Engineer: The target is an HPt domain-containing protein from Sphingomonas, possibly just one domain of it, and the binder is a nanobody.

Target sequence: MAEFEARMAVLRERFAVRARGDAGLVEAHARNGDRSALRDLCHALAGTAGMFGFSALGDAAGAVEDAVDEGVAEVQLQHLVTQLLAEVQRLPQGR

Starting design: EVQLVESGGGVVQPGGSLRLSCAASGSILSVQGAAWYRQAPGKQRELVALIAGYGITDSADSVKGRFTISRVNAKDTVYLQMNSLRPEDTALYYCYMYIRRRGVSEDYWGQGTLVTVSS

Predicted starting complex, target first:
């Protein structure tokens, strides 16, 4: 029955809309130096994106999370955040 | 190496309750999301309930209001509370987890725990 695939498609769409809405939060946390908030948001993005098959986005969010945990320099962190935002822009738009 | 350990299956009368649990074993891991699937004899495996980040949870229409998926934030354990069980819920229940380890994310499946609902 196609009900399962239709349900998964709805969940993927819901995720894409919410992740696009969070692009501003990603930028703000990075700009304000709130690495804890940035890390937490990227942790949720990485797991949820990968679970729904958005692996490039998941990898980019995971890279930001790892960079915060490792304490990398601001320049490198900003580079990774820029790459993450590019992946968010590649998400399918709703209708 | 990661292993999923399922428990809580068994035989129960109609109307009864069971709580399934699934724990990820291994070091340096982070459970990103989880789900329970089930497969009844002669049928295809179907999604029962799912929990992910971003406040996303869902369950199959056939179990809505009766089954609840949950997790404890500090633990690598996911639960399925199964209430008002019916004979149609008889199946092998599989735990699924999406787990991140050292920057790599992978799918893991449990071996299944049997739930039998009968008089």
């Amino acid at each position: 029955m196609a009900e399962f695939e239709a349900r998964m498609a709805v969940l993927r769409e819901r995720f894409a809309v919410r992740a696009r809405g969070d692009a501003g939060l990603v930028e703000a946390h990075a700009r304000n130096g709130d690495r804890s908030a940035l890390r937490d948001l990227c942790h949720a993005l990485a797991g949820t994106a990968g679970m729904f098959g958005f692996s490039a986005l998941g990898d980019a969010a995971g890279a930001v999370e790892d960079a915060v945990d490792e304490g990398v320099a601001e320049v490198q962190l900003q580079h990774l955040v820029t790459q993450l935002l590019a992946e968010v822009q590649r998400l399918p738009q709703g209708r | 190496e990661v292993q999923l350990v399922e428990s809580g299956g068994g035989v129960v009368q109609p109307g009864g309750s069971l709580r399934l649990s699934c724990a990820a074993s291994g070091s340096i891991l982070s459970v990103q999301g989880a789900a329970w699937y089930r497969q009844a004899p002669g049928k295809q495996r179907e999604l029962v309930a799912l929990i992910a980040g971003y406040g996303i949870t869902d369950s199959a229409d056939s179990v809505k209001g009766r089954f609840t998926i949950s997790r404890v934030n500090a633990k690598d354990t996911v639960y399925l509370q199964m209430n008002s069980l019916r004979p149609e819920d008889t199946a092998l229940y599989y735990c699924y987890m999406y787990i991140r380890r050292r920057g790599v994310s992978e799918d893991y499946w449990g071996q299944g725990t049997l739930v039998t609902v009968s008089s």

How does the binder sit?

Analyst: Against the target's helices. With each chain numbered sequentially, CDR2 covers the target's Leu11, Phe15, Met51 and Phe52, and its Tyr54 hydrogen-bonds to target Arg18 and Asp22. In CDR3, Tyr98 lies on target Gly47, Gly50 and Met51, while Arg100 forms salt bridges with target Glu65 and Asp66. All structures here are model-generated, and their effects on binding are predicted, not measured.

Engineer: What does the binder's Gly53 to Asn do in CDR2?

Analyst: It ranks lower than the starting design, which we keep. The glycine's backbone hydrogen-bonds to target Thr48, whereas the variant has no reliable placement, so its contacts cannot explain the drop.

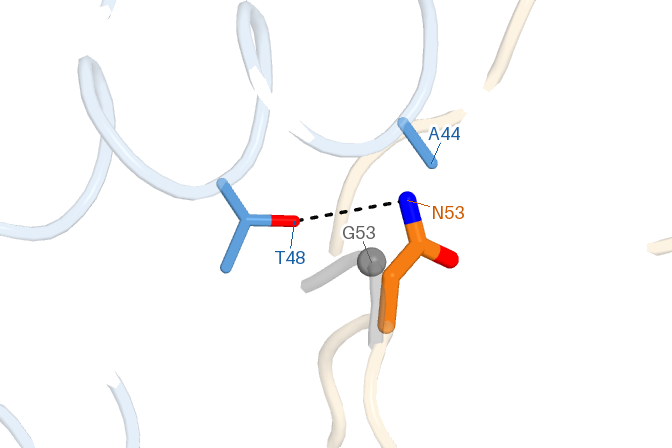
Gly53 to Asn beside target Ala44 and Thr48, with the old side chain gray, the new one orange and target residues blue. Here and below, any dashes link polar atoms that lie close in one sampled model; the text goes by what most predictions agree on, which may be fewer bonds.

Engineer: What about Gln32 to Ile in CDR1, Thr57 to Lys in CDR2 and Gly103 to Ser in CDR3?

Analyst: Computed binding goes up, making this the best design so far. Gln32 hydrogen-bonds to the backbone of target Gly47; isoleucine gives that up but packs against both Gly47 and Thr48. Ser103 adds a hydrogen bond to target Asp66, and position 57 only grazes target Arg14 either way. The nonpolar packing and new bond may both help, though no substitution is isolated. All three carry forward.

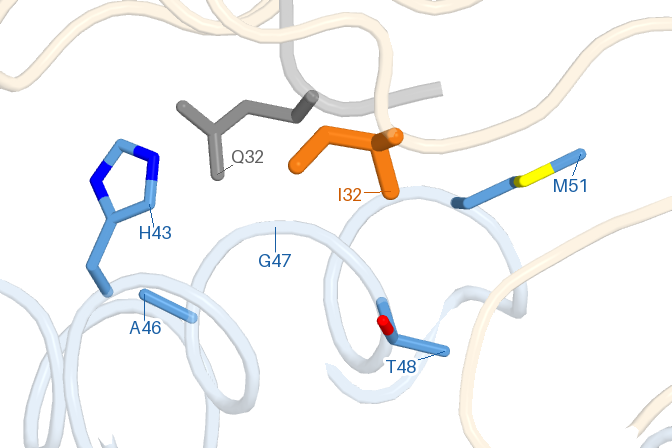
Gln32 to Ile near target Gly47, Thr48 and Met51.

Engineer: On that design, how do Ala34 to Gly, Asp58 to Pro and Tyr98 to Val fare?

Analyst: They score below it, and the pose shifts. In CDR2, Pro58 trades the salt bridge with target Arg7 for packing on Phe4 and Met8. The shorter Val98 keeps target Met51 but loses Gly50, while position 34 in CDR1 still just brushes Met51. The cost could come from any of them.

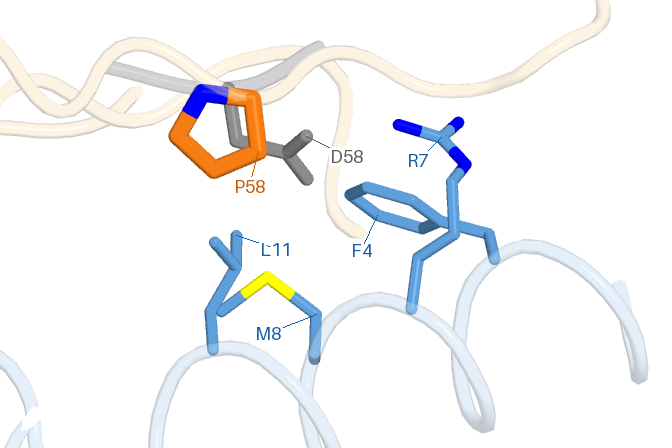
Asp58 to Pro near target Phe4, Arg7, Met8 and Leu11, with the old binder laid onto the new pose.

Engineer: And Gly33 to Asp in CDR1 with Tyr54 to Thr?

Analyst: That ranks far lower, with no dependable pose. In the best design so far, Tyr54 packs against target Phe15, Arg18, Ala19, Asp22, Leu45 and Thr48. Threonine is probably too short to span that site, and Asp33 would put a charge near the target's nonpolar Met51.

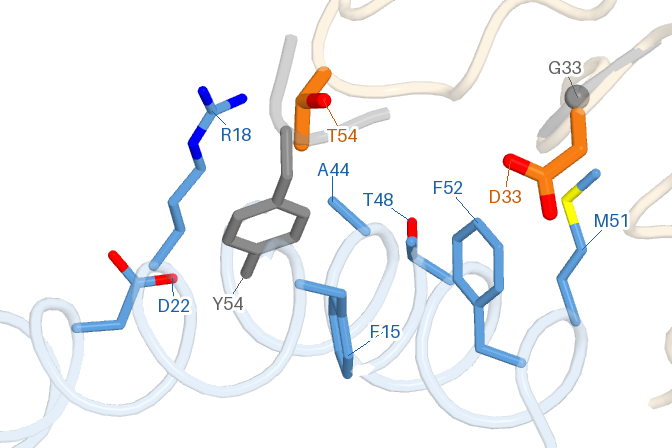
Tyr54 to Thr and Gly33 to Asp near target Phe15, Asp22 and Met51, with the variant laid onto the earlier pose.

Engineer: What happens with Arg100 to Ala alone?

Analyst: Computed binding falls sharply. The arginine rests against target His43 and forms a salt bridge with Glu65, while alanine holds no lasting contact. This site appears to favor a long, positively charged side chain.

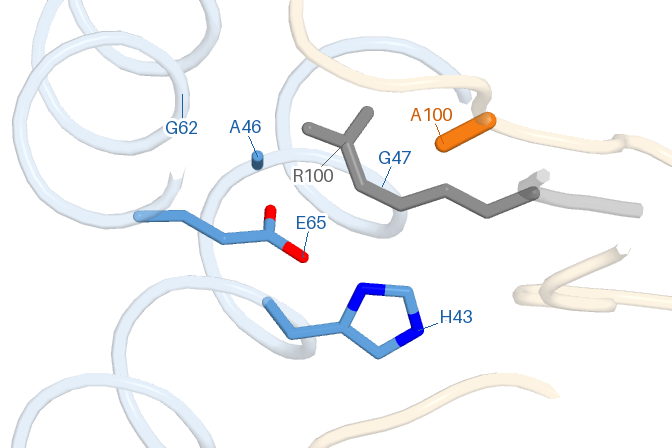
Arg100 to Ala near target His43 and Glu65.

Engineer: How about Gly55 to Asp in CDR2?

Analyst: It ranks about level, so we keep glycine. Both residues hydrogen-bond to target Arg18 through their backbone, which may be why the side chain makes little difference. The added negative charge forms no salt bridge.

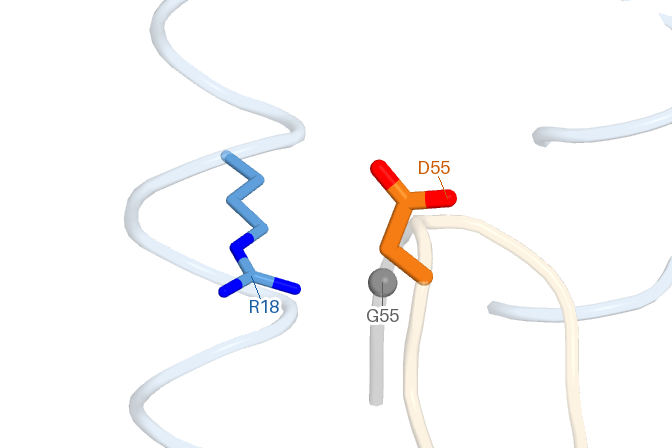
Gly55 to Asp beside target Arg18.

Engineer: Take Tyr54 to Gln, Asp58 to Glu and, in CDR3, Ser105 to Leu.

Analyst: Together they score far below the best design so far, and the binder's placement is uncertain. Glutamine can hydrogen-bond but lacks the ring that Tyr54 lays across the target. Glu58 lengthens the partner of target Arg7, and Leu105 adds bulk where serine skims target Gly47. I suspect the lost ring, but the effects are inseparable.

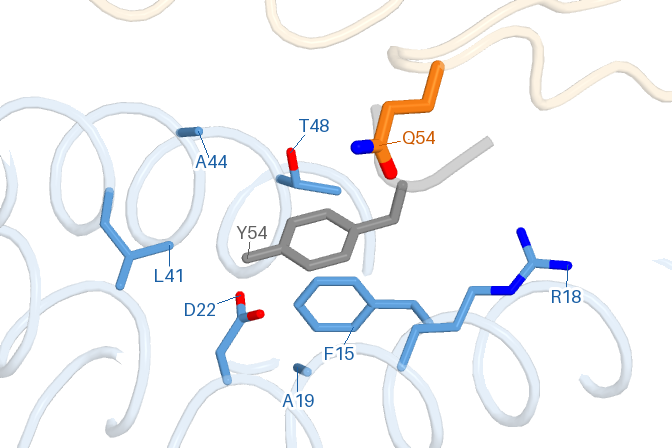
Tyr54 to Gln near target Phe15, Arg18 and Asp22, with the variant laid onto the earlier pose.

Engineer: What do Asp58 to Leu and Arg100 to Tyr give?

Analyst: A much lower rank, and no trustworthy pose. Neither new side chain is charged, so the salt bridges to target Arg7 and Glu65 are both impossible. Given the alanine result, losing Arg100 might be enough to explain it.

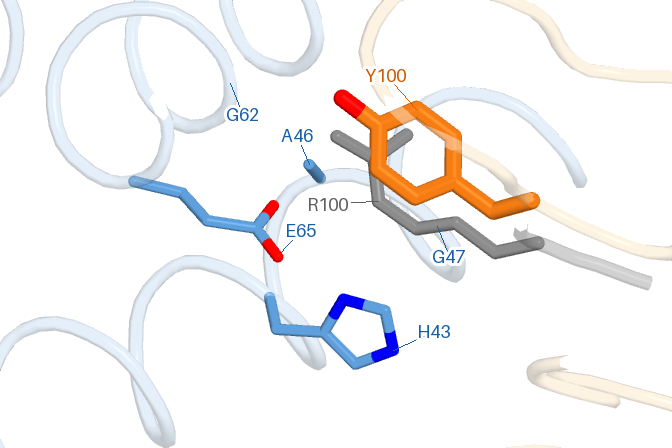
Arg100 to Tyr near target His43 and Glu65.

Engineer: And Arg100 to Ser with Ser105 to Thr?

Analyst: This pair is expected to reduce affinity greatly, and the binder cannot be placed with confidence. Thr105 adds only a methyl group near target Gly47. The likelier cause is Ser100, which has neither arginine's reach toward target His43 nor its charge for Glu65.

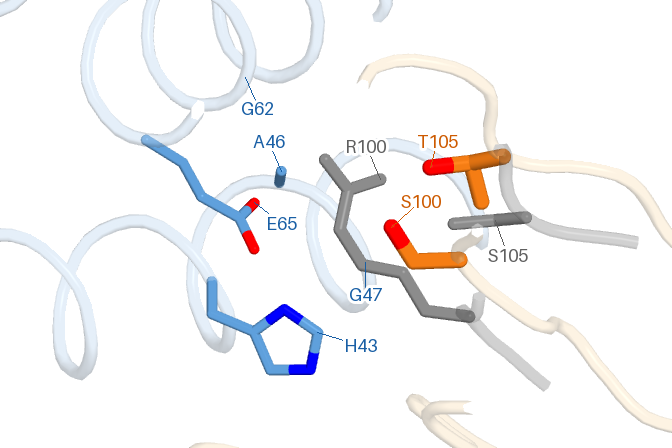
Arg100 to Ser and Ser105 to Thr near target His43, Gly47 and Glu65.

Engineer: Suppose we combine Ile28 to Gly in CDR1, Gly53 to Ser and Ser103 to Gly.

Analyst: Computed binding goes down steeply. Ser53 gains packing on target Ala44, but Gly103 loses the hydrogen bond to Asp66. The binder's Tyr54 also leaves target Thr48, and its Arg100 leaves His43. Position 28 makes no persistent contact either way, so any effect there is presumably indirect, perhaps a looser loop.

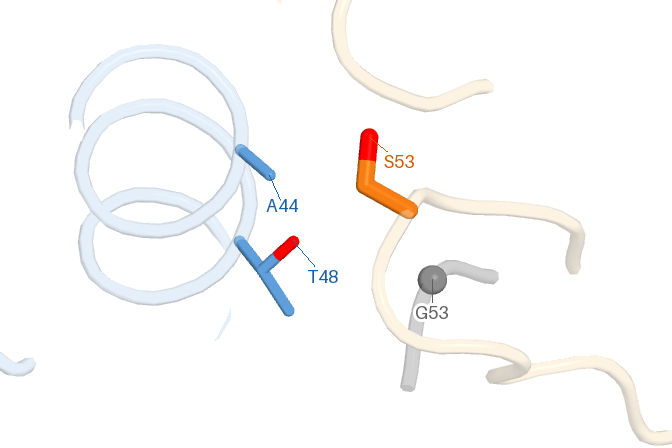
Gly53 to Ser beside target Ala44 and Thr48.

Engineer: What about Ile28 to Gly with Ile56 to Leu in CDR2?

Analyst: It ranks much lower than the best design so far. Leu56 keeps target Phe15 and Phe52 but exchanges Leu11 for Arg14 and Arg18. Nearby, the binder's Gly55 and Ser59 lose backbone hydrogen bonds to target Arg18 and Arg7, respectively. Gly28 again has no stable contact, and either substitution could be responsible.

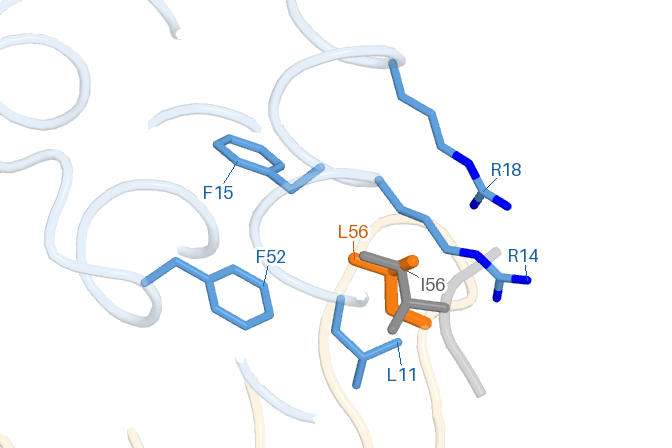
Ile56 to Leu among target Leu11, Arg14, Phe15, Arg18 and Phe52.

Engineer: Within CDR3, how do Tyr98 to Asn and Arg102 to Leu do?

Analyst: They score far below the best design so far. Asn98 keeps target Met51 but loses Gly50, where the absence of a side chain probably suits a flat ring. Position 102 stays marginal, moving from target Glu65 toward Asp66. The binder's Arg100 also loses target His43, and its Ser103 loses Asp66, suggesting a wider disturbance of the loop.

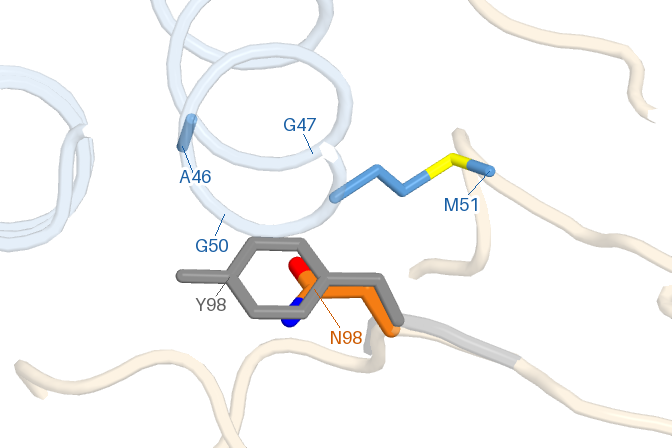
Tyr98 to Asn near target Gly50 and Met51, with the old binder laid onto the new pose.

Engineer: What if Gly53 to Asn and Ile56 to Leu come together?

Analyst: That design ranks higher and becomes the best design so far, so both carry forward. Leu56 exchanges target Leu11 for Arg14 while keeping Phe15 and Phe52. Asn53 lightly touches target Ala44 and Thr48, and the binder's Ile32 gains Met51. Both substitutions appear in earlier, lower-ranking designs, so their value seems to depend on the surrounding sequence.

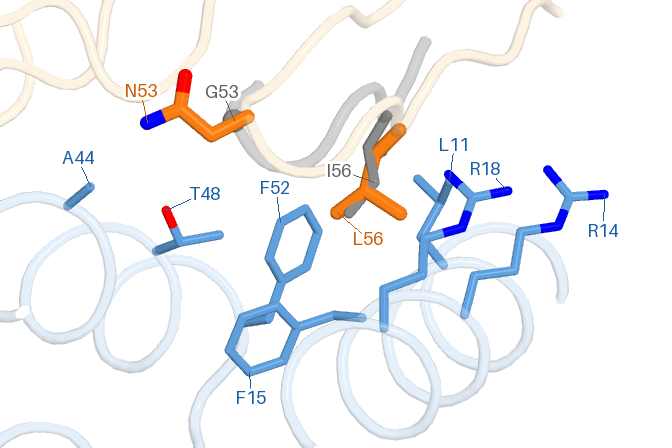
Ile56 to Leu and Gly53 to Asn near target Arg14, Phe15, Ala44, Thr48 and Phe52.

Engineer: From there, what does Tyr54 to His do?

Analyst: It is expected to reduce affinity substantially, and no convincing pose emerges. This isolates position 54. Histidine is aromatic but smaller and more polar, so it probably cannot match tyrosine's packing on target Phe15 and Leu45 while also reaching Asp22.

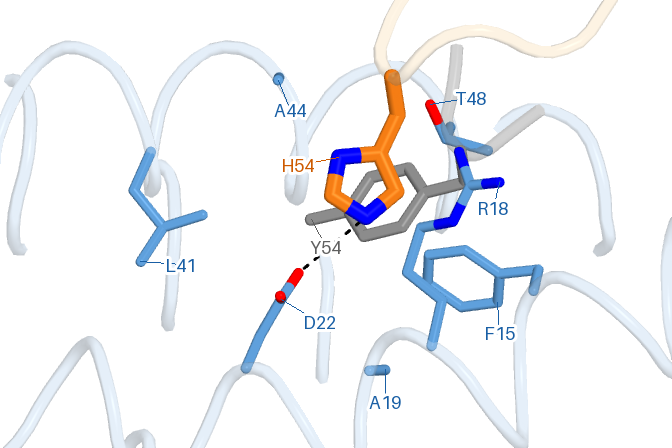
Tyr54 to His near target Phe15, Arg18 and Asp22.

Engineer: And Ser103 to Asp?

Analyst: Computed binding drops a long way, and the pose is unresolved. Serine hydrogen-bonds to target Asp66. Aspartate would bring a negative charge beside that residue and Glu65, so repulsion is a reasonable inference.

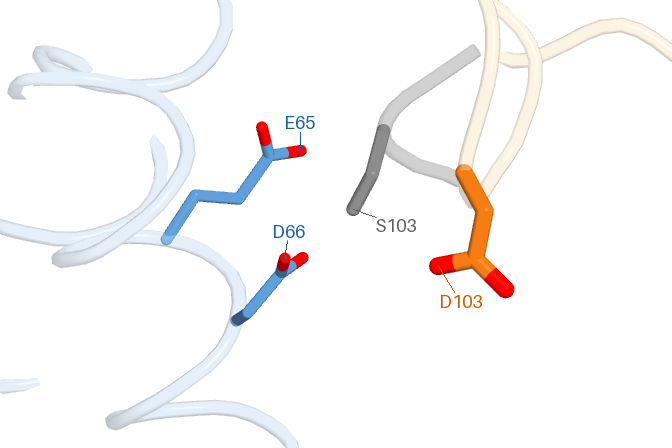
Ser103 to Asp near target Glu65 and Asp66, with the variant laid onto the earlier pose.

Engineer: How do Ile28 to Gly, Ile32 to Gln and Lys57 to Met compare?

Analyst: They rank lower. Gln32 keeps target Gly47 but gives up isoleucine's packing on Thr48 and Met51, while Met57 gains a backbone hydrogen bond to target Arg14. The lost packing may matter, but Gly28, still off the interface, is in a lower-ranking design every time it appears.

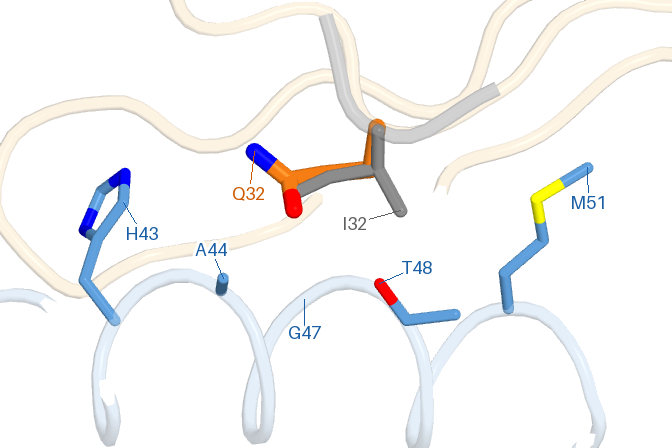
Ile32 to Gln near target Gly47, Thr48 and Met51.

Engineer: What comes of Asp58 to Ser alone?

Analyst: It scores above the best design so far and takes its place. Serine keeps the packing on target Leu11 but loses the salt bridge with Arg7, so the contacts do not explain the gain. Perhaps a small neutral residue is easier than a charge to bury beside that leucine.

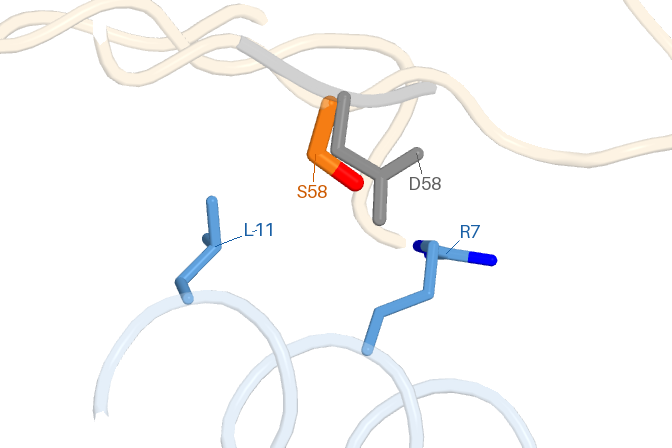
Asp58 to Ser beside target Arg7 and Leu11.

Engineer: With that serine, what about Tyr54 to Ile and Tyr96 to Phe?

Analyst: The design ranks far lower and lacks a credible pose. Tyr96, in CDR3, only brushes target Met51. Ile54 is the stronger suspect, since it is hydrophobic but has no ring and no hydroxyl for target Asp22.

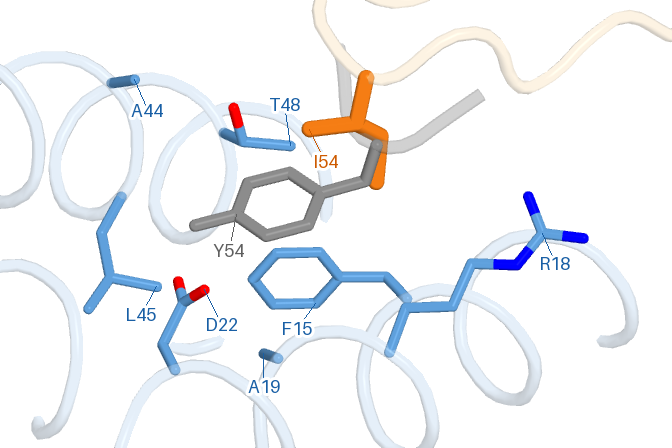
Tyr54 to Ile near target Phe15, Asp22 and Leu45, with the variant laid onto the earlier pose.

Engineer: And Gly33 to Ala with Tyr54 to Trp?

Analyst: Computed binding goes down heavily, again without a reliable placement. Tryptophan is bulkier than tyrosine and lacks its hydroxyl, so it may fit poorly between target Phe15 and Leu45. Ala33 could also crowd target Met51, which glycine just touches.

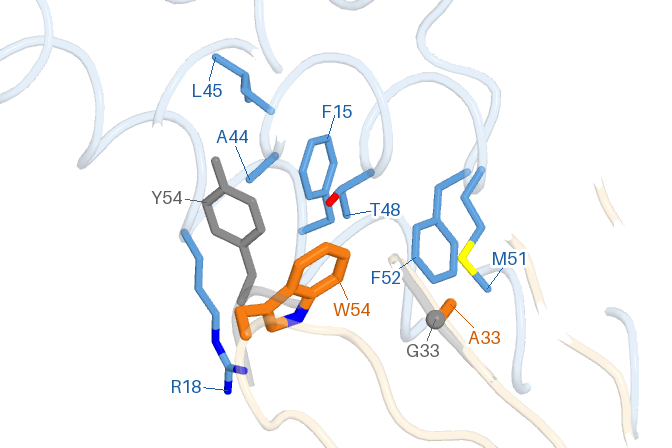
Tyr54 to Trp and Gly33 to Ala near target Phe15, Leu45 and Met51, with the variant laid onto the earlier pose.

Engineer: Which design is best overall?

Analyst: The one combining Gln32 to Ile, Gly53 to Asn, Ile56 to Leu, Thr57 to Lys, Asp58 to Ser and Gly103 to Ser. It ranks far higher than the start, with a confidently predicted interface.

Final design: EVQLVESGGGVVQPGGSLRLSCAASGSILSVIGAAWYRQAPGKQRELVALIANYGLKSSADSVKGRFTISRVNAKDTVYLQMNSLRPEDTALYYCYMYIRRRSVSEDYWGQGTLVTVSS

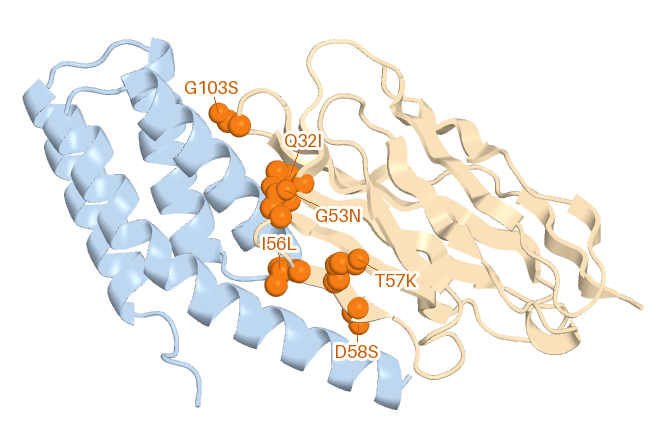
The whole final complex, with the target pale blue, the binder pale orange and side chains that differ from the start as orange spheres.

Engineer: So what does this target want from a binder?

Analyst: The predictions favor two anchors, each supported by a single substitution. Tyr54 supplies a ring for the site around target Phe15 and Leu45, plus a hydrogen bond to Asp22. Arg100 supplies length and positive charge for target His43 and Glu65. Position 58 does better with serine than aspartate beside target Leu11, and 103 with serine than aspartate beside target Asp66.

On evidence from combined substitutions, they also favor nonpolar cover: Ile32 over target Gly47, Thr48 and Met51, Tyr98 over Gly50 and Met51, and Leu56, paired with Asn53, against Phe15 and Phe52. They argue against replacing either anchor or putting negative charge at 103 and, less certainly, against shrinking Tyr98, enlarging Gly33 or placing glycine at 28.